The starting design is a 64-residue helical minibinder against a phosphohistidine phosphatase from Bacteroidota, whose sequence here may be one domain of the protein.

Target: MGKTLILIRHGKSDWSNNGEKDFDRPLNNRGNMDAPRMGGKLHDMGIMPDLIVSSPSLRTTLTAEYICEQIHYPFEKVDFQEDIYEASVRTLLKVVNELDEKNQTVIIVGHNPGFSYLAEYLSGTVVGNIPTCGIVELTFDLDTWSMVSQNTAKLKNFIYPKMFFGGGGEQVEQE

Starting design: MSDDEEIKEIIERLRERLPPVMADQLSQSDNEEELLDNAEDIFDDVAGEKDLKELIKILKRKRQ

Predicted starting complex, target first:
Amino acid sequence: MGKTLILIRHGKSDWSNNGEKDFDRPLNNRGNMDAPRMGGKLHDMGIMPDLIVSSPSLRTTLTAEYICEQIHYPFEKVDFQEDIYEASVRTLLKVVNELDEKNQTVIIVGHNPGFSYLAEYLSGTVVGNIPTCGIVELTFDLDTWSMVSQNTAKLKNFIYPKMFFGGGGEQVEQE
Amino acid sequence: MSDDEEIKEIIERLRERLPPVMADQLSQSDNEEELLDNAEDIFDDVAGEKDLKELIKILKRKRQ
Repeated sequence: MGKTLILIRHGKSDWSNNGEKDFDRPLNNRGNMDAPRMGGKLHDMGIMPDLIVSSPSLRTTLTAEYICEQIHYPFEKVDFQEDIYEASVRTLLKVVNELDEKNQTVIIVGHNPGFSYLAEYLSGTVVGNIPTCGIVELTFDLDTWSMVSQNTAKLKNFIYPKMFFGGGGEQVEQE
Repeated sequence: MSDDEEIKEIIERLRERLPPVMADQLSQSDNEEELLDNAEDIFDDVAGEKDLKELIKILKRKRQ
């Protein structure tokens, strides 16, 4: 039975607060709308992960919290790993290779460009820049996470907010 | 310098500094609305990039 890895880039963040560290930037209004909506899409797809892993930055944490609410995953069980914050592909691959083998479906919440490059590395296909709150689903015909490597994934799904909710149509640039 | 000329010059500089996947996304934008949306999504993970901030500022001004 194969493994499933789902990559979720954090929701759009707020940078109106000068002096705030990048790690501590919260979601903006758009991010607060997109994250629960995309969590709802995961719920409608019947996604039930065995584990959610997240970068500990505020924007990824808040995104993960919204996802947890929508798919009914206990937020207190989220595995926060500092290595995911601004991680290279090599570091991200290490995080994936070290996942406990009991987990079949894992969500990781994190950042670009690392997530875009990881998705392209694993699937061997062009993915491009994953939009904020974008979701990439990768499937493997592998029994173990430690064997996940270049070209071992199929890109099963790539969804993002503009596919469903009309990106720039009625654009209200909220503060 | 016109806004269109300034945008071109900023994008040329960004291509040299942004991760290739992000630079490609800007280059593949079909219009200014799409360019602004893509620039904002990129800026979320490279917020220290001054040229990208300026690009966003110019595009927002033109839209209004």

All structures and outcomes below are predictions, with no experimental measurement behind them.

The binder's acidic helix 3 sits against a basic pocket. Binder Asp45 forms salt bridges with target Arg9 and Arg59, while binder Asp44 hydrogen-bonds to target Ser13 and pairs with target Arg25. Binder Asp37, Glu40 and Asp41 add further charge pairs. Nearby, binder Pro19, Val21 and Met22 cover a patch around target Pro113 and Tyr117, and binder Phe43 rests on target Trp15.

## Candidate 1: position 53

The mutation p.Lys53Arg leaves predicted binding essentially unchanged. Binder Lys53, in helix 4, has no lasting contact with the target, whereas arginine reaches target Trp15. A flat guanidinium group can suit an indole ring, but the contact brings no evident benefit here, and the starting design remains the running best.

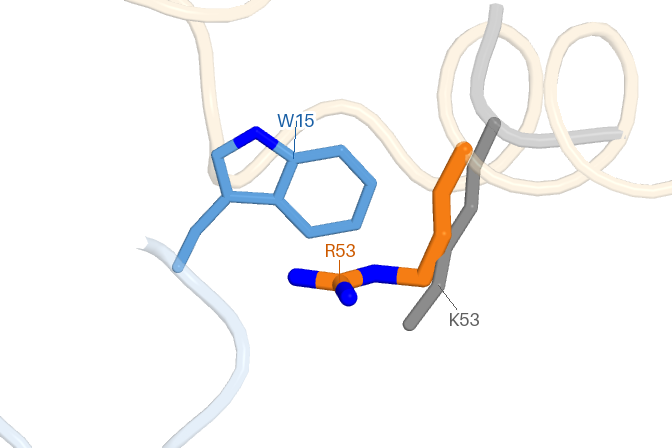
Binder p.Lys53Arg beside target Trp15, with the old side chain gray, the new one orange and target residues blue. These views use one predicted model apiece and draw its polar contacts as dashes; the discussion ignores those that don't recur across predictions.

## Candidate 2: positions 37 and 45

With p.Asp37Tyr/p.Asp45Gln comes a large predicted loss. Binder Asp37 pairs with target Arg30 and Lys162, and binder Asp45 with target Arg9 and Arg59; once both are neutral, the binder cannot be placed reliably. Lost charge pairing on helix 3 is the likely cause, though neither mutation is isolated. Both are dropped.

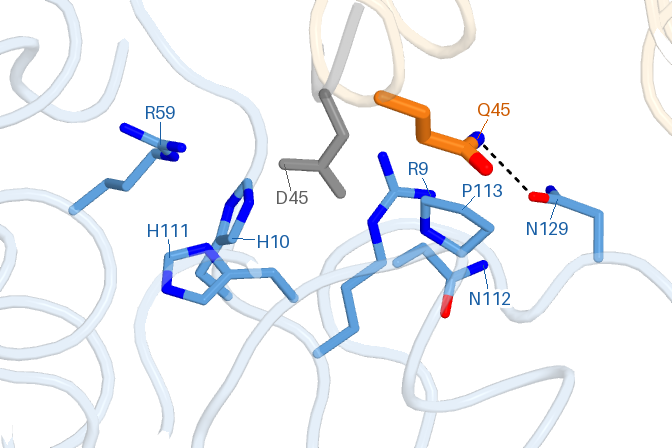
Binder p.Asp45Gln among target Arg9, His10, Arg59, His111 and Asn112.

## Candidate 3: position 25

The modelled interface holds about level with p.Gln25Ser. Binder Gln25, in helix 2, lies against target Asn129 and hydrogen-bonds to it, while the shorter serine only grazes it. That hydrogen bond therefore seems to be worth little. The running best does not change.

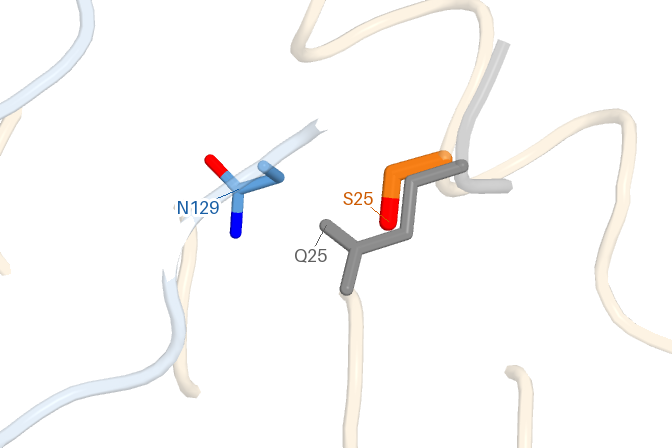
Binder p.Gln25Ser next to target Asn129.

## Candidate 4: positions 47, 48 and 60

The combination p.Ala47Ile/p.Gly48His/p.Lys60Arg is predicted to stabilize the complex. None of the old residues touches the target consistently. Now binder Ile47, in the loop after helix 3, leans on target Arg25, binder Arg60 brushes target Trp15, and binder His48 finds no steady partner. Extra packing beside the pocket may explain the gain, but the credit cannot be divided. All three enter the running best.

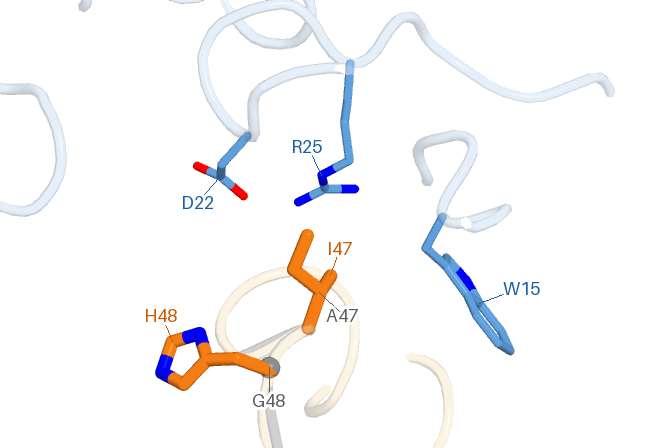
Binder p.Ala47Ile/p.Gly48His with target Trp15, Asp22 and Arg25.

## Candidate 5: positions 44 and 47

Carrying p.Asp44Trp/p.Ile47Phe, the design is far less likely to bind, by the model. Binder Asp44 fits among target His10, Lys12, Ser13 and Thr132, and binder Ile47 meets target Arg25. The aromatic pair yields no dependable binding mode. Tryptophan probably suits this polar site poorly, although phenylalanine may contribute. Neither is kept.

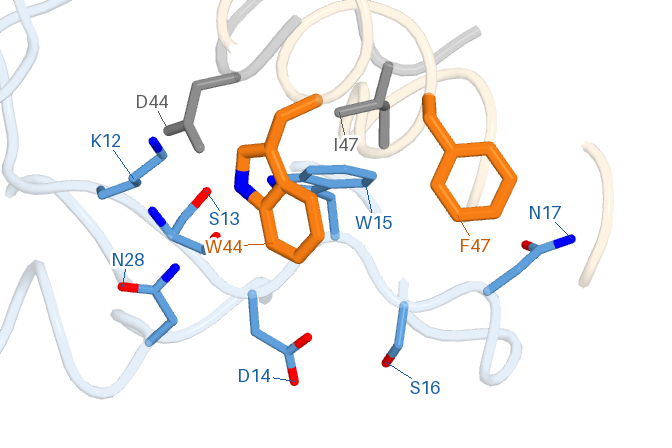
Binder p.Asp44Trp/p.Ile47Phe laid onto the earlier design's pose, near target Lys12, Ser13 and Trp15.

## Candidate 6: positions 42, 43 and 47

The p.Ile42Val/p.Phe43Arg/p.Ile47Ala candidate is expected to be a weaker binder. Binder residue 42 still skims target Arg9 and Asn129, and binder Arg43 takes phenylalanine's place on target Trp15. Alanine at 47 contacts target Trp15 and Asp22 instead of Arg25. Reduced hydrophobic packing may outweigh a regained salt bridge between binder Asp41 and target Lys12. Candidate 4 remains the running best.

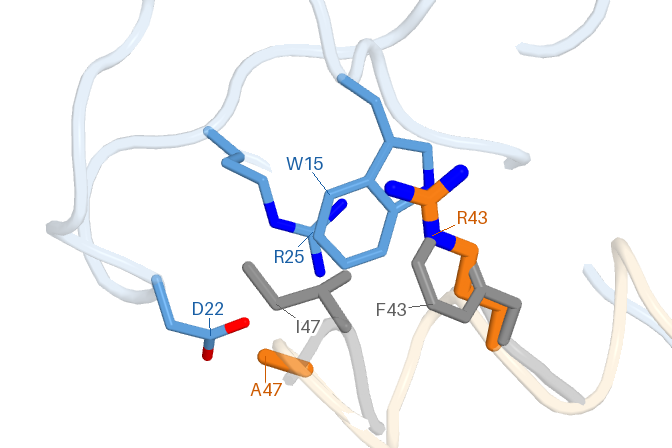
Binder p.Phe43Arg/p.Ile47Ala with target Trp15, Asp22 and Arg25.

## Candidate 7: positions 21, 47 and 60

Under p.Val21Pro/p.Ile47Ala/p.Arg60Lys, the modelled interface deteriorates sharply. Binder Pro21 keeps valine's packing against target Ser116, Tyr117 and Gly128 but loses the backbone hydrogen bond to Tyr117, consistent with proline's lack of an amide hydrogen. Binder Ala47 gives up target Arg25, and binder Lys60 stays marginally in touch with target Trp15. Because these two reversions undo much of candidate 4, proline cannot take all the blame. The set is discarded.

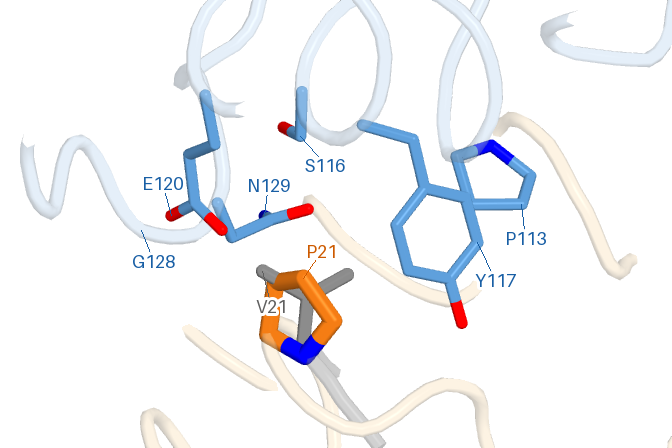
Binder p.Val21Pro against target Ser116, Tyr117 and Gly128.

## Candidate 8: position 45

Neither a predicted gain nor a loss follows from p.Asp45Glu. The binder's glutamate retains the salt bridge to target Arg9 and the hydrogen bond to target His10, but not the links to target Arg59 and the Asn112 backbone. This suggests that having a carboxylate here matters more than its exact reach. The running best keeps aspartate.

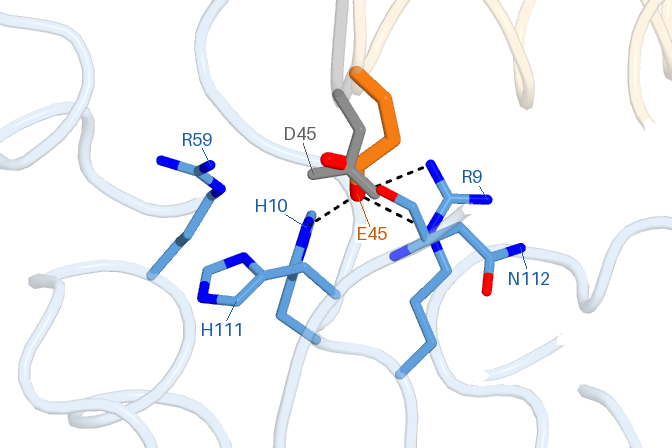
Binder p.Asp45Glu among target Arg9, His10, Arg59, His111 and Asn112.

## Candidate 9: position 19

On its own, p.Pro19Ile is predicted to destabilize the complex severely. Binder Pro19, in the loop before helix 2, nestles against target Pro113 and Tyr117; with isoleucine, the binder's placement becomes uncertain. Both side chains are nonpolar, so proline's compact ring or its restraint on the backbone is probably what counts. Proline stays.

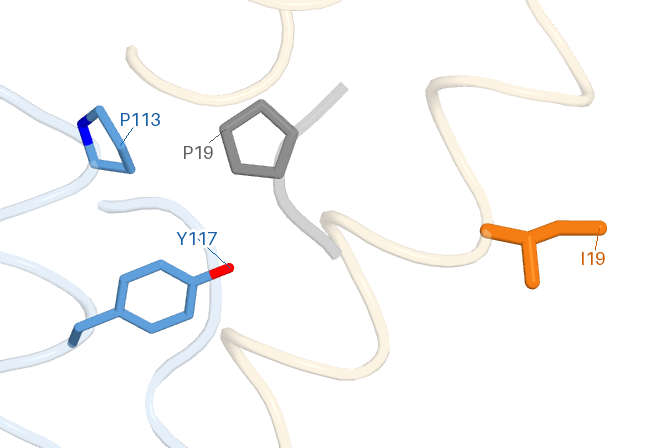
Binder p.Pro19Ile laid onto the earlier design's pose, beside target Pro113 and Tyr117.

## Candidate 10: position 44

The mutation p.Asp44Glu produces a large predicted loss. Glutamate still hydrogen-bonds to target Ser13, but aspartate's contacts with target His10 and Thr132 disappear, as does the backbone hydrogen bond to target Arg25. Binder Asp41 also leaves target Pro131. With charge conserved, the extra methylene appears to spoil a close fit, and the mutation is not retained.

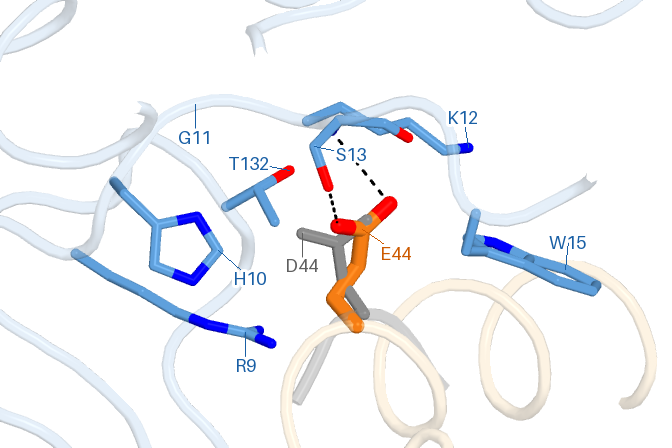
Binder p.Asp44Glu with target His10, Lys12, Ser13 and Thr132.

## Candidate 11: position 60

By the model, p.Arg60His makes the design less likely to bind. Binder Arg60, in helix 4, has only a glancing contact with target Trp15, and histidine has no persistent one. So small a difference hardly explains the result, though arginine's length or positive charge may matter. Arginine is kept.

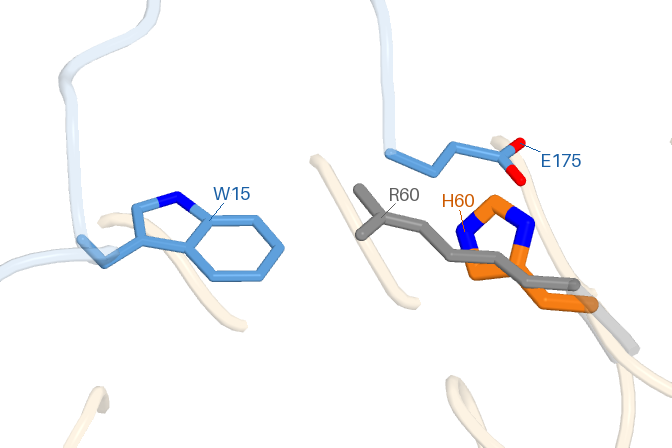
Binder p.Arg60His with target Trp15 and Glu175.

## Candidate 12: position 44

A much weaker binder is expected from p.Asp44Tyr. Aspartate's hydrogen bonds to the side chain and backbone of target Ser13 give way to a complex with no trustworthy arrangement. This single mutation supports the inference that the site needs a small, acidic group. The running best is still candidate 4.

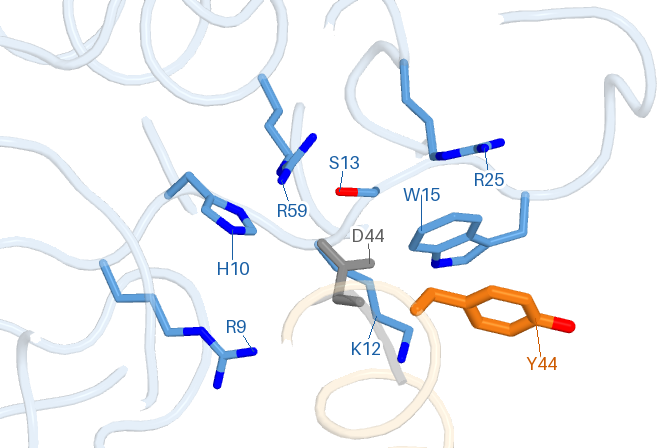
Binder p.Asp44Tyr among target His10, Lys12, Ser13, Trp15 and Arg25.

## Candidate 13: positions 21, 22 and 42

The modelled interface deteriorates with p.Val21Ser/p.Met22Val/p.Ile42Leu. Binder Ser21 trades valine's contacts around target Tyr117 for a hydrogen bond to target Glu120. Binder residue 22 shifts from target Asn112 and Pro113 to Gly128 and Asn129, while binder Leu42 remains as peripheral as isoleucine. The new polar contact probably fails to repay helix 2's lost packing. None is carried forward.

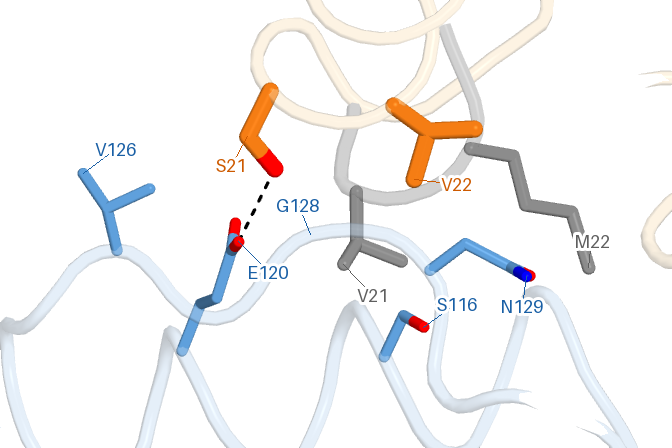
Binder p.Val21Ser/p.Met22Val, with the old binder laid onto the new pose, near target Ser116, Glu120, Gly128 and Asn129.

## Candidate 14: positions 25 and 53

Together, p.Gln25Ser/p.Lys53Arg give a predicted gain. Binder Ser25 gives up the hydrogen bond to target Asn129, leaving a faint contact, and binder Arg53 just reaches target Trp15. These contacts do not explain the improvement. Each mutation is neutral alone in the starting design, so the benefit may depend on their pairing or on candidate 4's mutations. This becomes the running best.

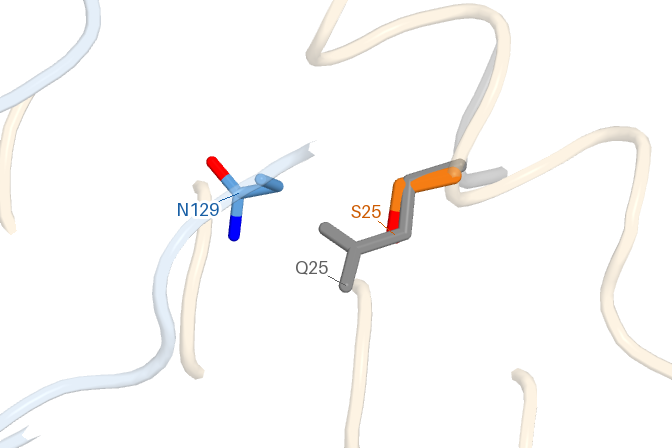
Binder p.Gln25Ser beside target Asn129.

## Candidate 15: positions 37, 41 and 44

The set p.Asp37Tyr/p.Asp41Gln/p.Asp44His is predicted to destabilize the complex greatly. In the running best, these binder aspartates engage target Lys162, Thr132 and Ser13, respectively; without them, no convincing orientation emerges. Replacing Asp44 could be enough, given candidates 10 and 12, and helix 3 also loses much of its negative charge. Candidate 14 stands.

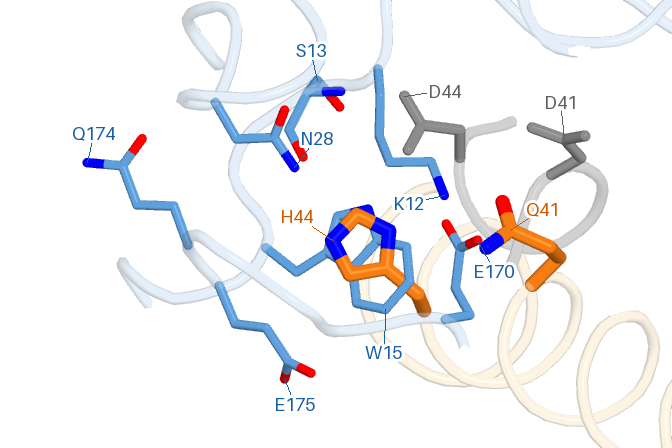
Binder p.Asp41Gln/p.Asp44His laid onto the earlier design's pose, near target Lys12, Ser13 and Trp15.

## Candidate 16: positions 25, 40 and 56

With p.Ser25Thr/p.Glu40Asn/p.Ile56Asn, binding is far less likely, by the model. Beforehand, binder Glu40 pairs with target Lys12, binder Glu40 and Ile56 lie against target Trp15, and binder Ser25 grazes target Asn129. Afterwards, the binder has no well-defined position. Losing the salt bridge and a nonpolar helix 4 residue may outweigh any relief of repulsion between binder Glu40 and target Glu175. All three are dropped.

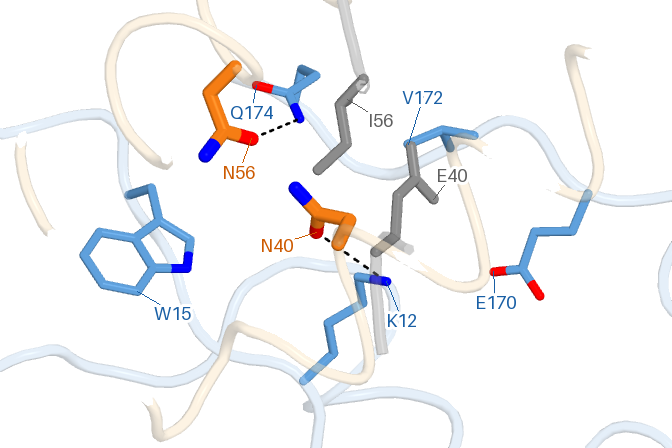
Binder p.Glu40Asn/p.Ile56Asn with target Lys12, Trp15 and Glu170.

## Candidate 17: position 42

The modelled interface improves with p.Ile42Val. Both side chains make only slight contact from binder helix 3 to target Arg9 and Asn129, so the contacts offer no explanation; perhaps the smaller one lets the helix settle better. Its presence in candidate 6 suggests that accompanying mutations can mask a useful change, although the background also differs. Valine joins the running best.

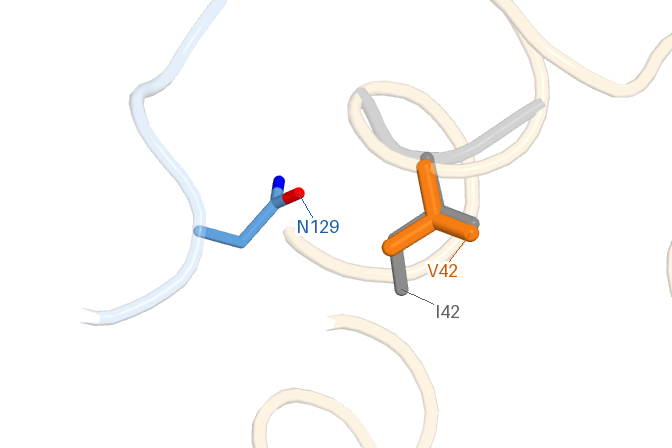
Binder p.Ile42Val near target Asn129.

## The resulting design

Candidate 17 is the best overall, a large predicted gain over the start. It carries p.Gln25Ser/p.Ile42Val/p.Ala47Ile/p.Gly48His/p.Lys53Arg/p.Lys60Arg.

Final design: MSDDEEIKEIIERLRERLPPVMADSLSQSDNEEELLDNAEDVFDDVIHEKDLRELIKILRRKRQ

Its interface is modelled with confidence and retains the original core. Binder Ile47 now rests on target Trp15 as well as Arg25, and binder Arg60 forms a salt bridge with target Glu175.

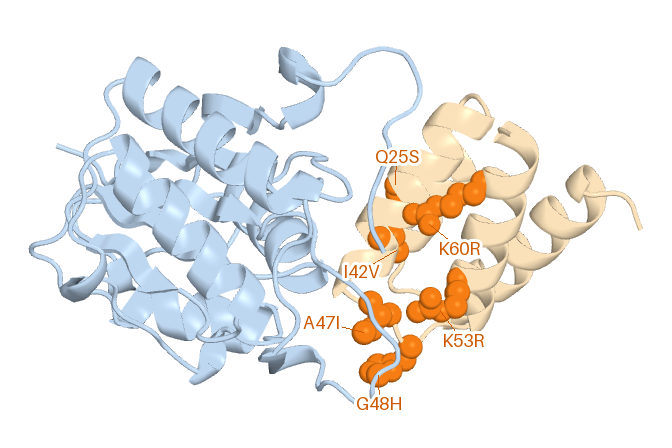
The whole final complex, with the target pale blue, the binder pale orange and side chains that differ from the start as orange spheres.

## What the target wants

The predictions favor an acidic helix facing the target's basic pocket. Binder position 44 needs aspartate, since even glutamate brings a large predicted loss, whereas position 45 accepts either acid. Binder Asp37, Glu40 and Asp41 supply surrounding salt bridges and hydrogen bonds, although their importance is tested only in combinations.

At the target's Pro113 and Tyr117 patch, the favored binder has proline at 19 and, on less direct evidence, nonpolar Val21 and Met22, with the backbone at 21 free to hydrogen-bond. Around target Trp15 and Arg25, hydrophobic binder residues such as Phe43 and Ile47 appear useful. At the binder's margins, valine is preferred to isoleucine at 42 and arginine to histidine at 60, while Ser25 and Arg53 help when introduced together.

The predictions argue against lengthening or enlarging binder residue 44, neutralizing several helix 3 acids, replacing Pro19, or swapping the hydrophobic contact residues for polar ones.